The target is a gp53-like domain-containing protein from Escherichia coli.

Target sequence: MTKSFADIKNLNPQKVRFGGTMQPLVTGDSIAYVPIGAQTLIIQIGAVPYFAASSFVKTFNVPFPNALLLGLGSWDAQPGTTVNVGGYAKESMTLFKTGSPASNSCHWIAIGY

Starting nanobody binder, numbered sequentially along the chain: QVQLQESGGGLVQAGGSLRLSCAASGTIVSLHPVGWYRQAPGKEREFVATIFTNDQLDYADSVKGRFTISRDNAKNTVYLQMNSLKPEDTAVYYCAVAEREGFLSPRFKYYWGQGTQVTVSS

Predicted complex (target, then binder):
């Protein structure tokens, strides 16, 4: 038995270190890698500034290698505005908003692999 | 420091055209959404158009079909082609760059130019 506390600590925090390494991409979008057994889940988070149109195509700075599984969006501080997500692709998703907000922005999260 | 310089404003008769330019320092135009806003006397500054980093365009309803925003990354410049101008388009036009305020923040900080006057006579 040659495993040490550093080995165990490295296995748990080091597997999560892919998820702890944020890509400081232009516009402030972020990416994390989350190991789940032999698979790696990829989480991207970002924001889109104000847009007047009822939809916006969000192009990911890092396309998902295999598939986008789930996208969610939220319009900041505008209770009459909701955001649905469609157009699921490895390189993009479409944010559909309701309402007619005059300001603020859309925060989004995308999960895939 | 971010520096934006608008140009191309002036006096024009209704139905006429103008092309505004927004020259930016560095490579800002290719890295951030860039938009045009306007402010008429006694009114709040209002959105006109944005070009996003993926070249997606967004317009206020009041200017759709008349105004076109475009970008030249080599010149680090954004343009606003304004056609079929109306007296209601009279305003100071501002170029703005939207930069994410920080890590994971949903908010954007806007950097503004000094503005260029557009006056549309009837």
């Amino acid at each position: 038995m040659t495993k040490s506390f550093a080995d165990i600590k490295n296995l748990n925090p080091q597997k999560v270190r892919f998820g702890g390494t944020m890509q400081p991409l232009v516009t402030g979008d972020s990416i994390a890698y989350v190991p789940i057994g032999a698979q790696t889940l990829i989480i991207q988070i970002g924001a889109v500034p104000y847009f007047a149109a009822s939809s916006f195509v969000k192009t990911f700075n890092v396309p998902f290698p295999n598939a986008l599984l789930l996208g969610l969006g939220s319009w900041d501080a505008q209770p009459g505005t909701t955001v649905n997500v469609g157009g699921y692709a490895k390189e993009s998703m479409t944010l559909f908003k309701t309402g007619s907000p005059a300001s603020n922005s859309c925060h989004w999260i995308a999960i895939g692999y | 420091q971010v520096q934006l310089q608008e140009s191309g404003g002036g006096l024009v008769q209704a139905g006429g055209s103008l092309r505004l330019s927004c020259a930016a320092s560095g490579t800002i135009v290719s890295l951030h959404p860039v938009g045009w806003y306007r402010q008429a006397p006694g009114k709040e500054r209002e959105f006109v158009a944005t070009i996003f980093t993926n070249d997606q365009l967004d317009y206020a309803d009041s200017v759709k079909g008349r105004f076109t925003i475009s970008r030249d990354n080599a010149k680090n410049t954004v343009y606003l082609q304004m056609n079929s101008l109306k007296p209601e388009d009279t305003a100071v036009y501002y170029c703005a760059v939207a930069e994410r305020e920080g890590f994971l923040s949903p908010r954007f900080k806007y950097y503004w130019g000094q503005g260029t006057q557009v006056t549309v006579s009837s």

All structures here are generated by a model, and all effects on binding are predicted from them rather than measured.

## Trial 1: positions 58 and 106

With valine in place of Asp58 and phenylalanine in place of Pro106, the binder is predicted to bind far more weakly. In the starting design, Asp58 in CDR2 hydrogen-bonds to the backbone of target Ala52 and Ala53, while Pro106 in CDR3 rests against target His107. The variant cannot be placed reliably on the target, so neither replacement can be singled out. The starting design remains the baseline, the best so far.

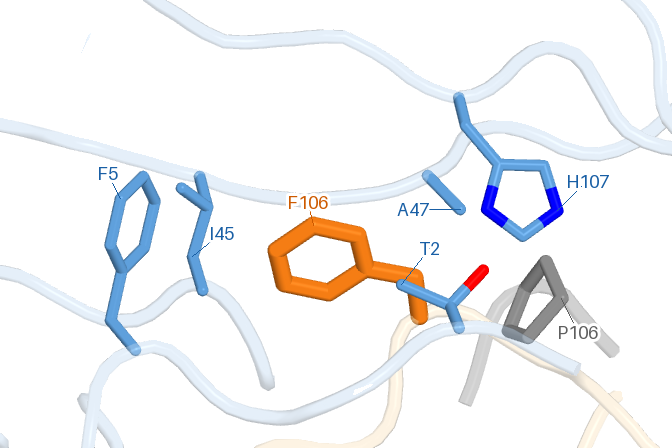
Phenylalanine (orange) in place of binder Pro106 (gray), with target residues including Ile45, Ala47 and His107 in blue. Only one of the repeated predictions is pictured each time, with dashes for its possible hydrogen bonds; a bond that most other predictions lack is treated as absent in the text.

## Trial 2: positions 56 and 100

Leucine in place of Gln56 and serine in place of Arg100 make predicted affinity much lower. The binder's Gln56 (CDR2) hydrogen-bonds to the backbone of target Val57, and its Arg100 (CDR3) forms a salt bridge with target Asp29. No dependable complex emerges, but leucine's side chain cannot hydrogen-bond and serine is short and uncharged, so both links are probably lost.

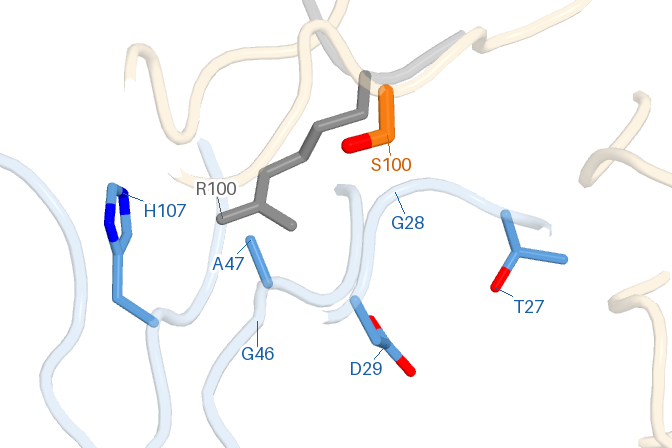
Serine in place of binder Arg100, near target Gly28, Asp29 and Gly46.

## Trial 3: positions 52 and 59

Tyrosine in place of Phe52 and histidine in place of Tyr59, both in CDR2, are together predicted to be harmful. Binder Tyr52 keeps the packing against target Pro49 and Phe56 and adds a hydrogen bond to the backbone of target Tyr50. Position 59 only grazes target Ala52, before and after. These contacts do not explain the decline.

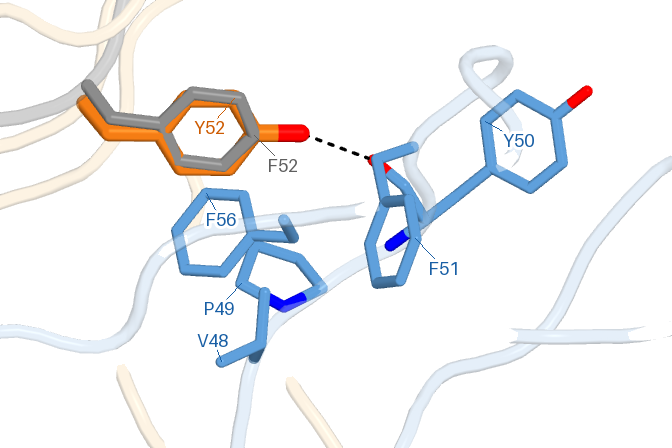
Tyrosine in place of binder Phe52, with target Pro49, Tyr50 and Phe56.

## Trial 4: positions 98 and 106

CDR3 takes isoleucine in place of Ala98 and leucine in place of Pro106, and predicted affinity is higher. Binder Ile98 meets target Pro49, as alanine does. Leucine keeps proline's contact with target His107 and also reaches Gly46 and Ala47, while its backbone hydrogen bond moves from target Ser105 to His107. Nearby, binder Phe103 gains target Gln23, and binder Leu104 shifts from target Ile45 to Met22.

The larger hydrophobic side chains may fill the interface better, though their shares cannot be separated. Both replacements enter the baseline.

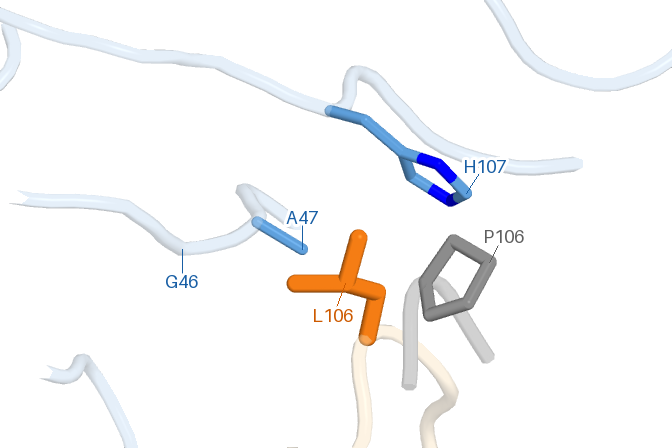
Leucine in place of binder Pro106, with target Gly46, Ala47 and His107.

## Trial 5: positions 58 and 106

A variant with glutamate in place of Asp58 and isoleucine in place of Leu106 is expected to be a much weaker binder. Its position on the target is uncertain, leaving only chemistry to reason from. Glutamate keeps the charge but may overshoot the backbone of target Ala52 and Ala53, and isoleucine branches closer to the main chain, which may suit target Gly46 and His107 less well.

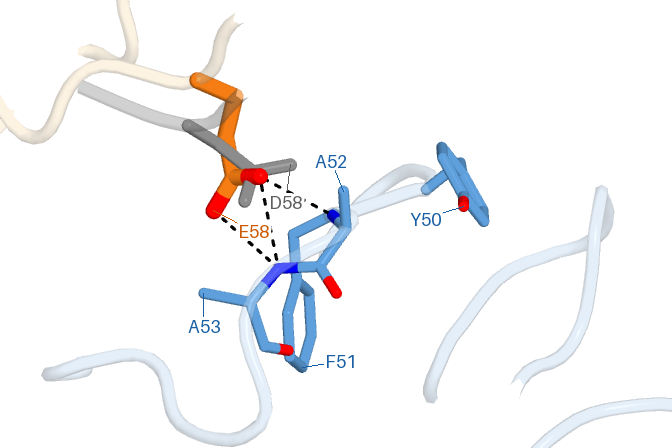
Glutamate in place of binder Asp58, beside target Tyr50 through Ala53.

## Trial 6: positions 100 and 108

Tryptophan in place of Arg100, with serine in place of Phe108, is predicted to be strongly deleterious. Tryptophan still lies against target Gly28 and Gly46 but gives up the salt bridge to Asp29 and the hydrogen bond to Gly28. Phe108 in CDR3 covers target Ala47, Val48, Pro49 and Ser105, whereas serine merely brushes Ser105. Binder Phe103 and Leu104 also rearrange their contacts. Uncovering the largely hydrophobic patch is one plausible cost.

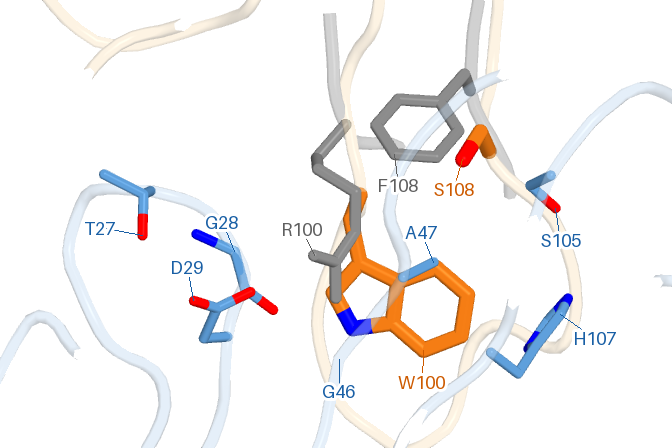
Tryptophan in place of binder Arg100 and serine in place of Phe108, with target Gly28, Asp29, Ala47 and Ser105.

## Trial 7: positions 100 and 103

Glutamine in place of Arg100 and methionine in place of Phe103 are predicted to be roughly neutral, and the baseline stays. Glutamine retains the hydrogen bond to the backbone of target Gly28, without the salt bridge. Methionine makes only glancing contacts, where the phenylalanine ring sits against target Met22, Gln23 and Pro24. This suggests that neither the salt bridge nor that ring is essential.

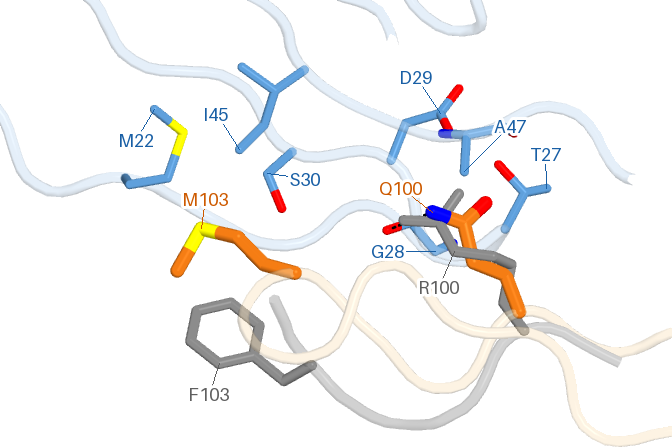
Glutamine in place of binder Arg100 and methionine in place of Phe103, with target Met22, Gly28 and Asp29.

## Trial 8: positions 58 and 108

With tryptophan in place of Asp58 and glycine in place of Phe108, predicted affinity is far lower. The model finds no convincing arrangement for the complex. Tryptophan is probably too bulky beside target Ala52 and Ala53 and lacks aspartate's hydrogen-bond acceptors, while glycine has no side chain to cover target Ala47 through Pro49.

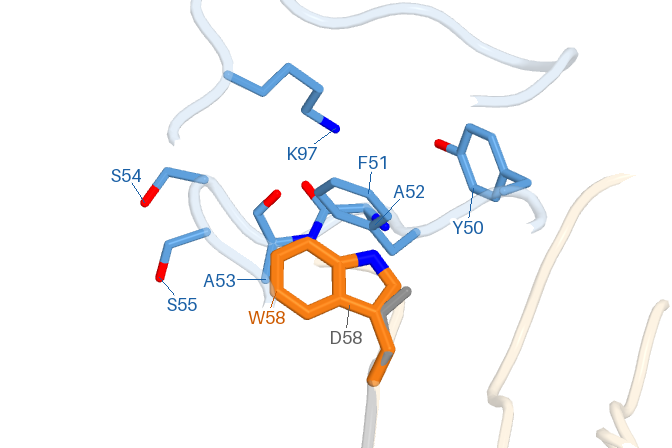
Tryptophan in place of binder Asp58, superimposed on the baseline's pose, near target Phe51, Ala52 and Ala53.

## Trial 9: positions 33 and 103

Given tyrosine in place of Pro33 and alanine in place of Phe103, the binder is predicted to bind more weakly. Position 33 in CDR1 contacts target Pro49 either way. Alanine keeps target Pro24 but loses Met22 and Gln23. Since light contact at 103 is tolerated in trial 7, losing proline's rigidity may matter as much as losing the phenyl ring.

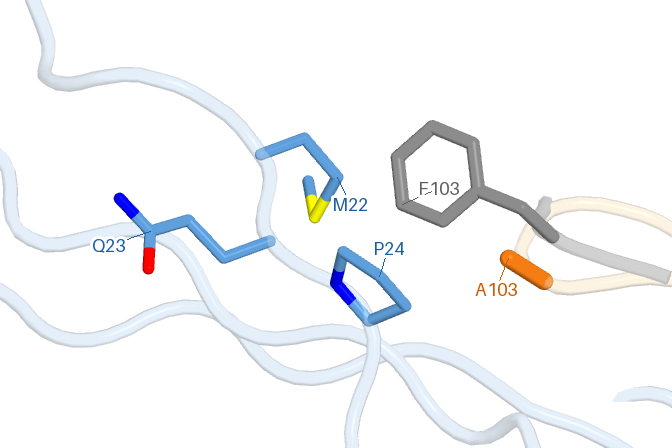
Alanine in place of binder Phe103, with target Met22, Gln23 and Pro24.

## Trial 10: positions 52 and 56

Leucine in place of Phe52 and valine in place of Gln56 are predicted to be very harmful. Both original binder residues lean on target Phe56, and the glutamine also hydrogen-bonds to target Val57. The new contacts cannot be modelled with confidence, but smaller aliphatic side chains plausibly leave this target strand less well covered.

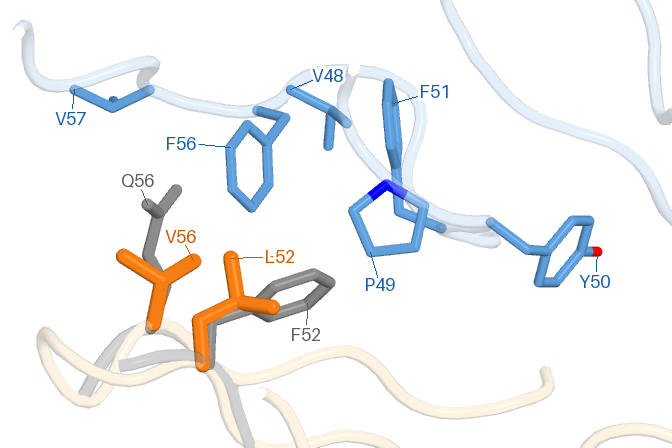
Leucine in place of binder Phe52 and valine in place of Gln56, superimposed on the baseline's pose, with target Pro49, Phe56 and Val57.

## Trial 11: positions 54 and 57

Aspartate in place of Asn54 and threonine in place of Leu57 give what is expected to be a stronger binder. In the baseline, this CDR2 asparagine hydrogen-bonds to the backbone of target Val57; aspartate bonds to target Thr59 instead. Binder position 57 has no lasting contact in either form. A carboxylate is a good partner for a threonine hydroxyl, but an indirect effect of the other replacement is also possible. Both are carried forward.

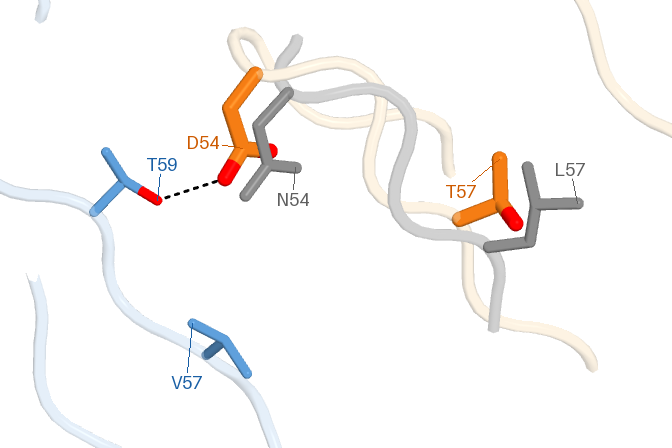
Aspartate in place of binder Asn54 and threonine in place of Leu57, with target Val57 and Thr59.

## Trial 12: positions 52 and 109

Tyrosine in place of Phe52 now comes with tyrosine in place of Lys109, and predicted affinity is much lower. Binder Tyr52 again keeps its packing and bonds to the backbone of target Tyr50. Neither residue at CDR3 position 109 consistently touches the target, so the contacts leave this large drop unexplained.

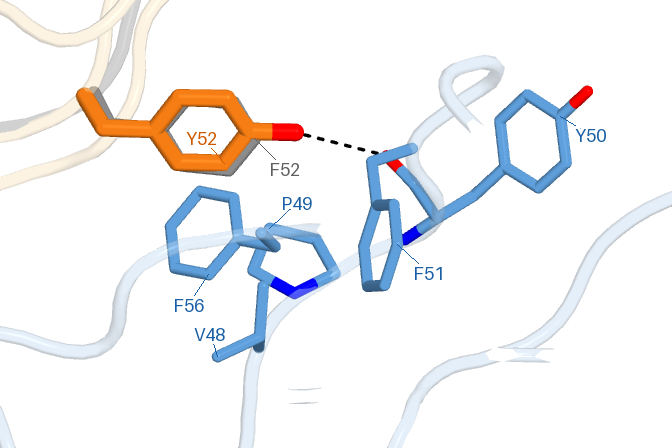
Tyrosine in place of binder Phe52, near target Pro49, Tyr50 and Phe56.

## Trial 13: positions 52 and 108

Combining tyrosine in place of Phe52 with leucine in place of Phe108 is predicted to be deleterious. The tyrosine behaves as before, and the leucine misses target Val48. Other CDR3 contacts shift, with binder Arg100 trading its salt bridge for a hydrogen bond to target Ser30. All three Tyr52 variants fall behind, hinting that the hydroxyl costs more to bury than its hydrogen bond repays, although it is never tested alone.

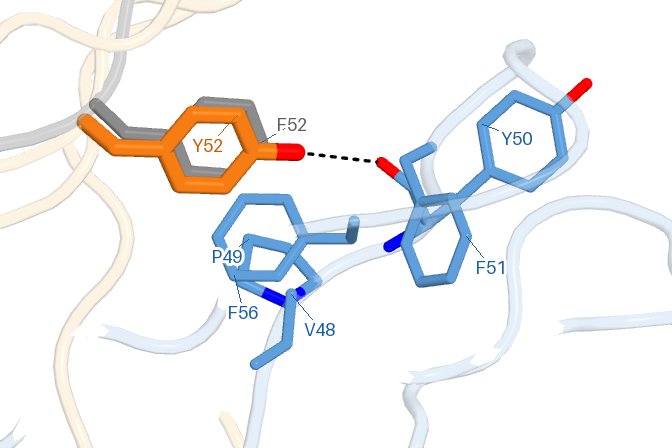
Tyrosine in place of binder Phe52, among target Val48, Pro49, Tyr50 and Phe56.

## Trial 14: positions 100 and 108

With proline in place of Arg100 and glycine in place of Phe108, the design is predicted to bind far more weakly. No trustworthy complex is available to inspect. Proline cannot reproduce arginine's polar contacts with target Gly28 and Asp29, glycine removes the ring that covers target Pro49, and either could alter the shape of CDR3.

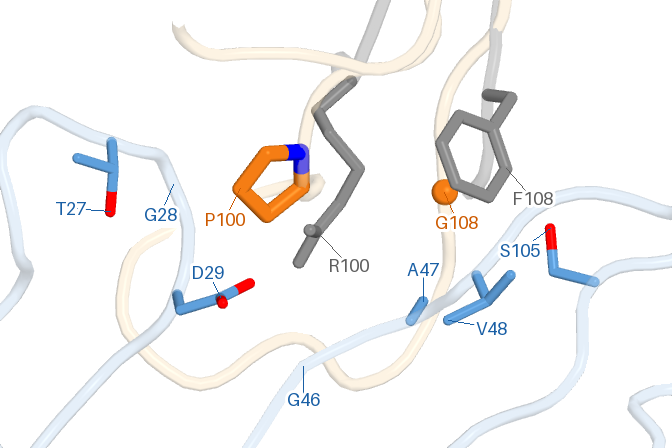
Proline in place of binder Arg100 and glycine in place of Phe108, with target Gly28, Asp29, Ala47 and Val48.

## Trial 15: positions 107 and 108

Histidine in place of Arg107 and tyrosine in place of Phe108 lower the predicted affinity. Binder Arg107 forms a salt bridge with target Asp76, which histidine hardly reaches. Tyrosine preserves the ring's packing and adds a hydrogen bond to the backbone of target Ala47. The cost could lie in the lost charge or in accommodating a hydroxyl on a nonpolar patch.

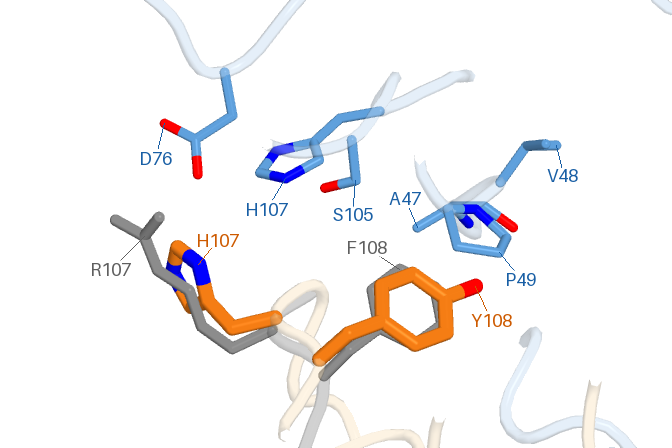
Histidine in place of binder Arg107 and tyrosine in place of Phe108, with target Ala47, Pro49 and Asp76.

## Trial 16: positions 100 and 107

With tyrosine in place of Arg100 and lysine in place of Arg107, the binder is predicted to bind more tightly. Tyrosine lies across target Thr27, Gly28 and Gly46, hydrogen-bonding to Asp29 and the Ala47 backbone. Lysine makes no persistent contact, so the salt bridges to target Asp29 and Asp76 disappear, and binder Leu106 loses target Ala47.

Glycines leave a flat stretch of backbone that may suit a ring, provided the polar groups nearby also find a partner. That makes tyrosine the likelier contributor, though it is not isolated. Both replacements join the baseline.

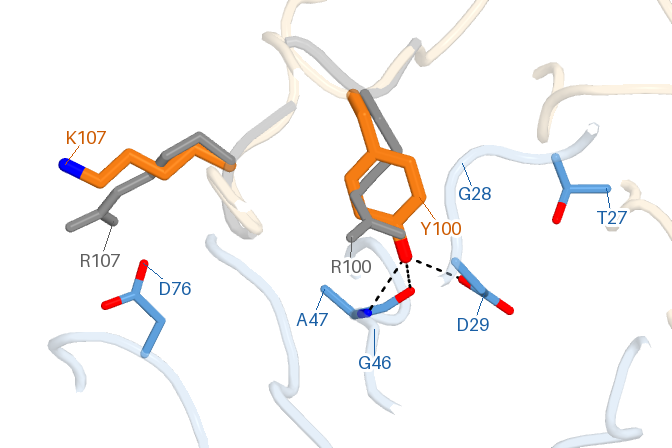
Tyrosine in place of binder Arg100 and lysine in place of Arg107, with target Gly28, Asp29, Ala47 and Asp76.

## Trial 17: positions 28 and 32

Threonine in place of Ile28 and asparagine in place of His32 are predicted to be harmless, with no clear gain. Neither CDR1 position holds a regular contact with the target, before or after, which fits the lack of effect. The baseline is unchanged.

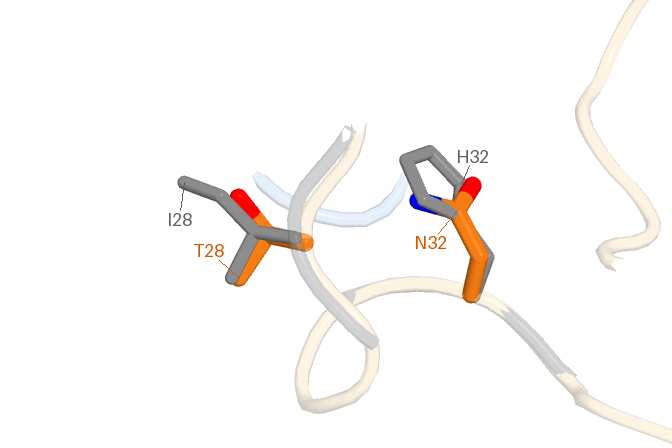
Threonine in place of binder Ile28 and asparagine in place of His32, with no target residue close enough to show.

## Trial 18: positions 54 and 58

Tyrosine in place of Asp54 and glycine in place of Asp58 are expected to make a weaker binder. Tyrosine stays against target Thr59 but hydrogen-bonds to Asn61 instead. Glycine gives up aspartate's hold on target Phe51, Ala52 and Ala53. Every variant lacking binder Asp58 fares poorly, which points to those contacts as important, though another replacement is always present.

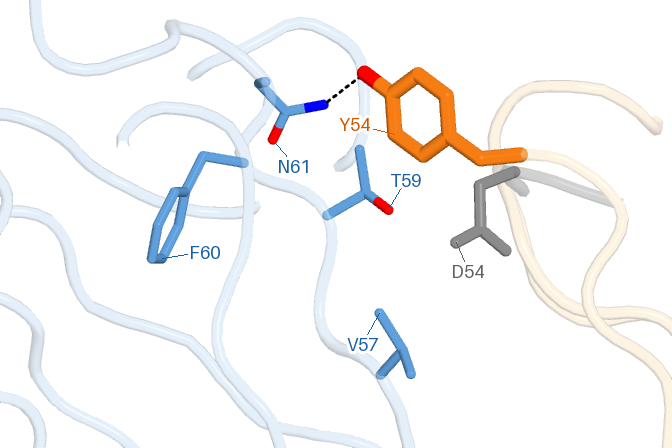
Tyrosine in place of binder Asp54, with target Val57, Thr59 and Asn61.

## Trial 19: positions 100 and 106

Arginine in place of Tyr100 and proline in place of Leu106 restore two starting residues, and predicted affinity is lower. Arginine regains the salt bridge to target Asp29 but lacks tyrosine's contact with Thr27 and hydrogen bond to Ala47. Proline no longer reaches target Gly46. This agrees with trials 4 and 16 without separating the two positions.

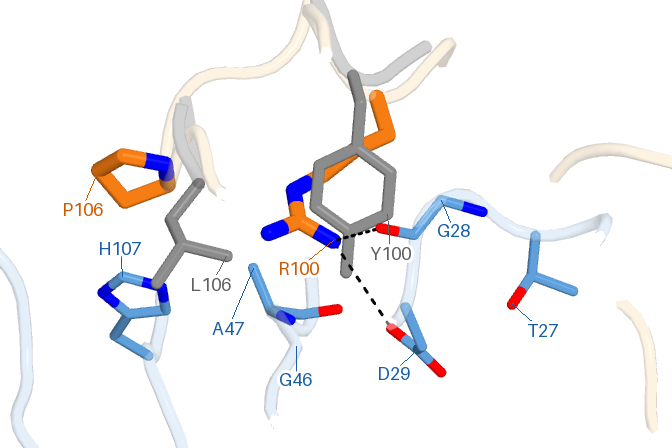
Arginine in place of binder Tyr100 and proline in place of Leu106, with target Thr27, Asp29, Gly46 and His107.

## What the target asks of a binder

The best design is the baseline from trial 16, predicted to bind far more tightly than the start. Its new residues are Asp54, Thr57, Ile98, Tyr100, Leu106 and Lys107.

Final sequence: QVQLQESGGGLVQAGGSLRLSCAASGTIVSLHPVGWYRQAPGKEREFVATIFTDDQTDYADSVKGRFTISRDNAKNTVYLQMNSLKPEDTAVYYCAVIEYEGFLSLKFKYYWGQGTQVTVSS

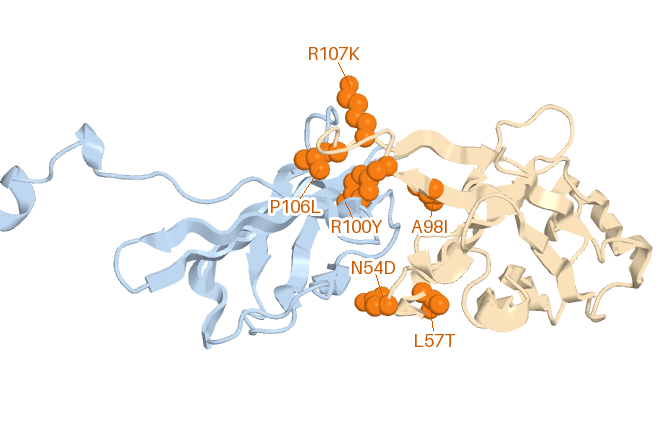
The final complex, with the target pale blue, the binder pale orange and side chains that differ from the start as orange spheres.

The predictions favor a hydrophobic cluster around target Pro49, supplied by binder Pro33, Phe52, Ile98 and Phe108, with framework Phe47 against target Tyr50 and Ala52. In CDR2 they favor short polar partners: Asp58 for the backbone of target Ala52 and Ala53, and Asp54 for target Thr59, alongside binder Gln56 bonding to target Val57. In CDR3 they favor a hydrogen-bonding aromatic, Tyr100, over target Gly28 and Gly46, and Leu106 against target His107.

Because replacements come in pairs, each preference is an inference. The predictions argue against changing binder Asp58, shrinking Phe52 or Phe108, or adding a hydroxyl to either ring, while binder positions 28 and 32, and to a degree 103, look more tolerant. Across these trials, an extra hydrogen bond or salt bridge is no guarantee of higher predicted affinity.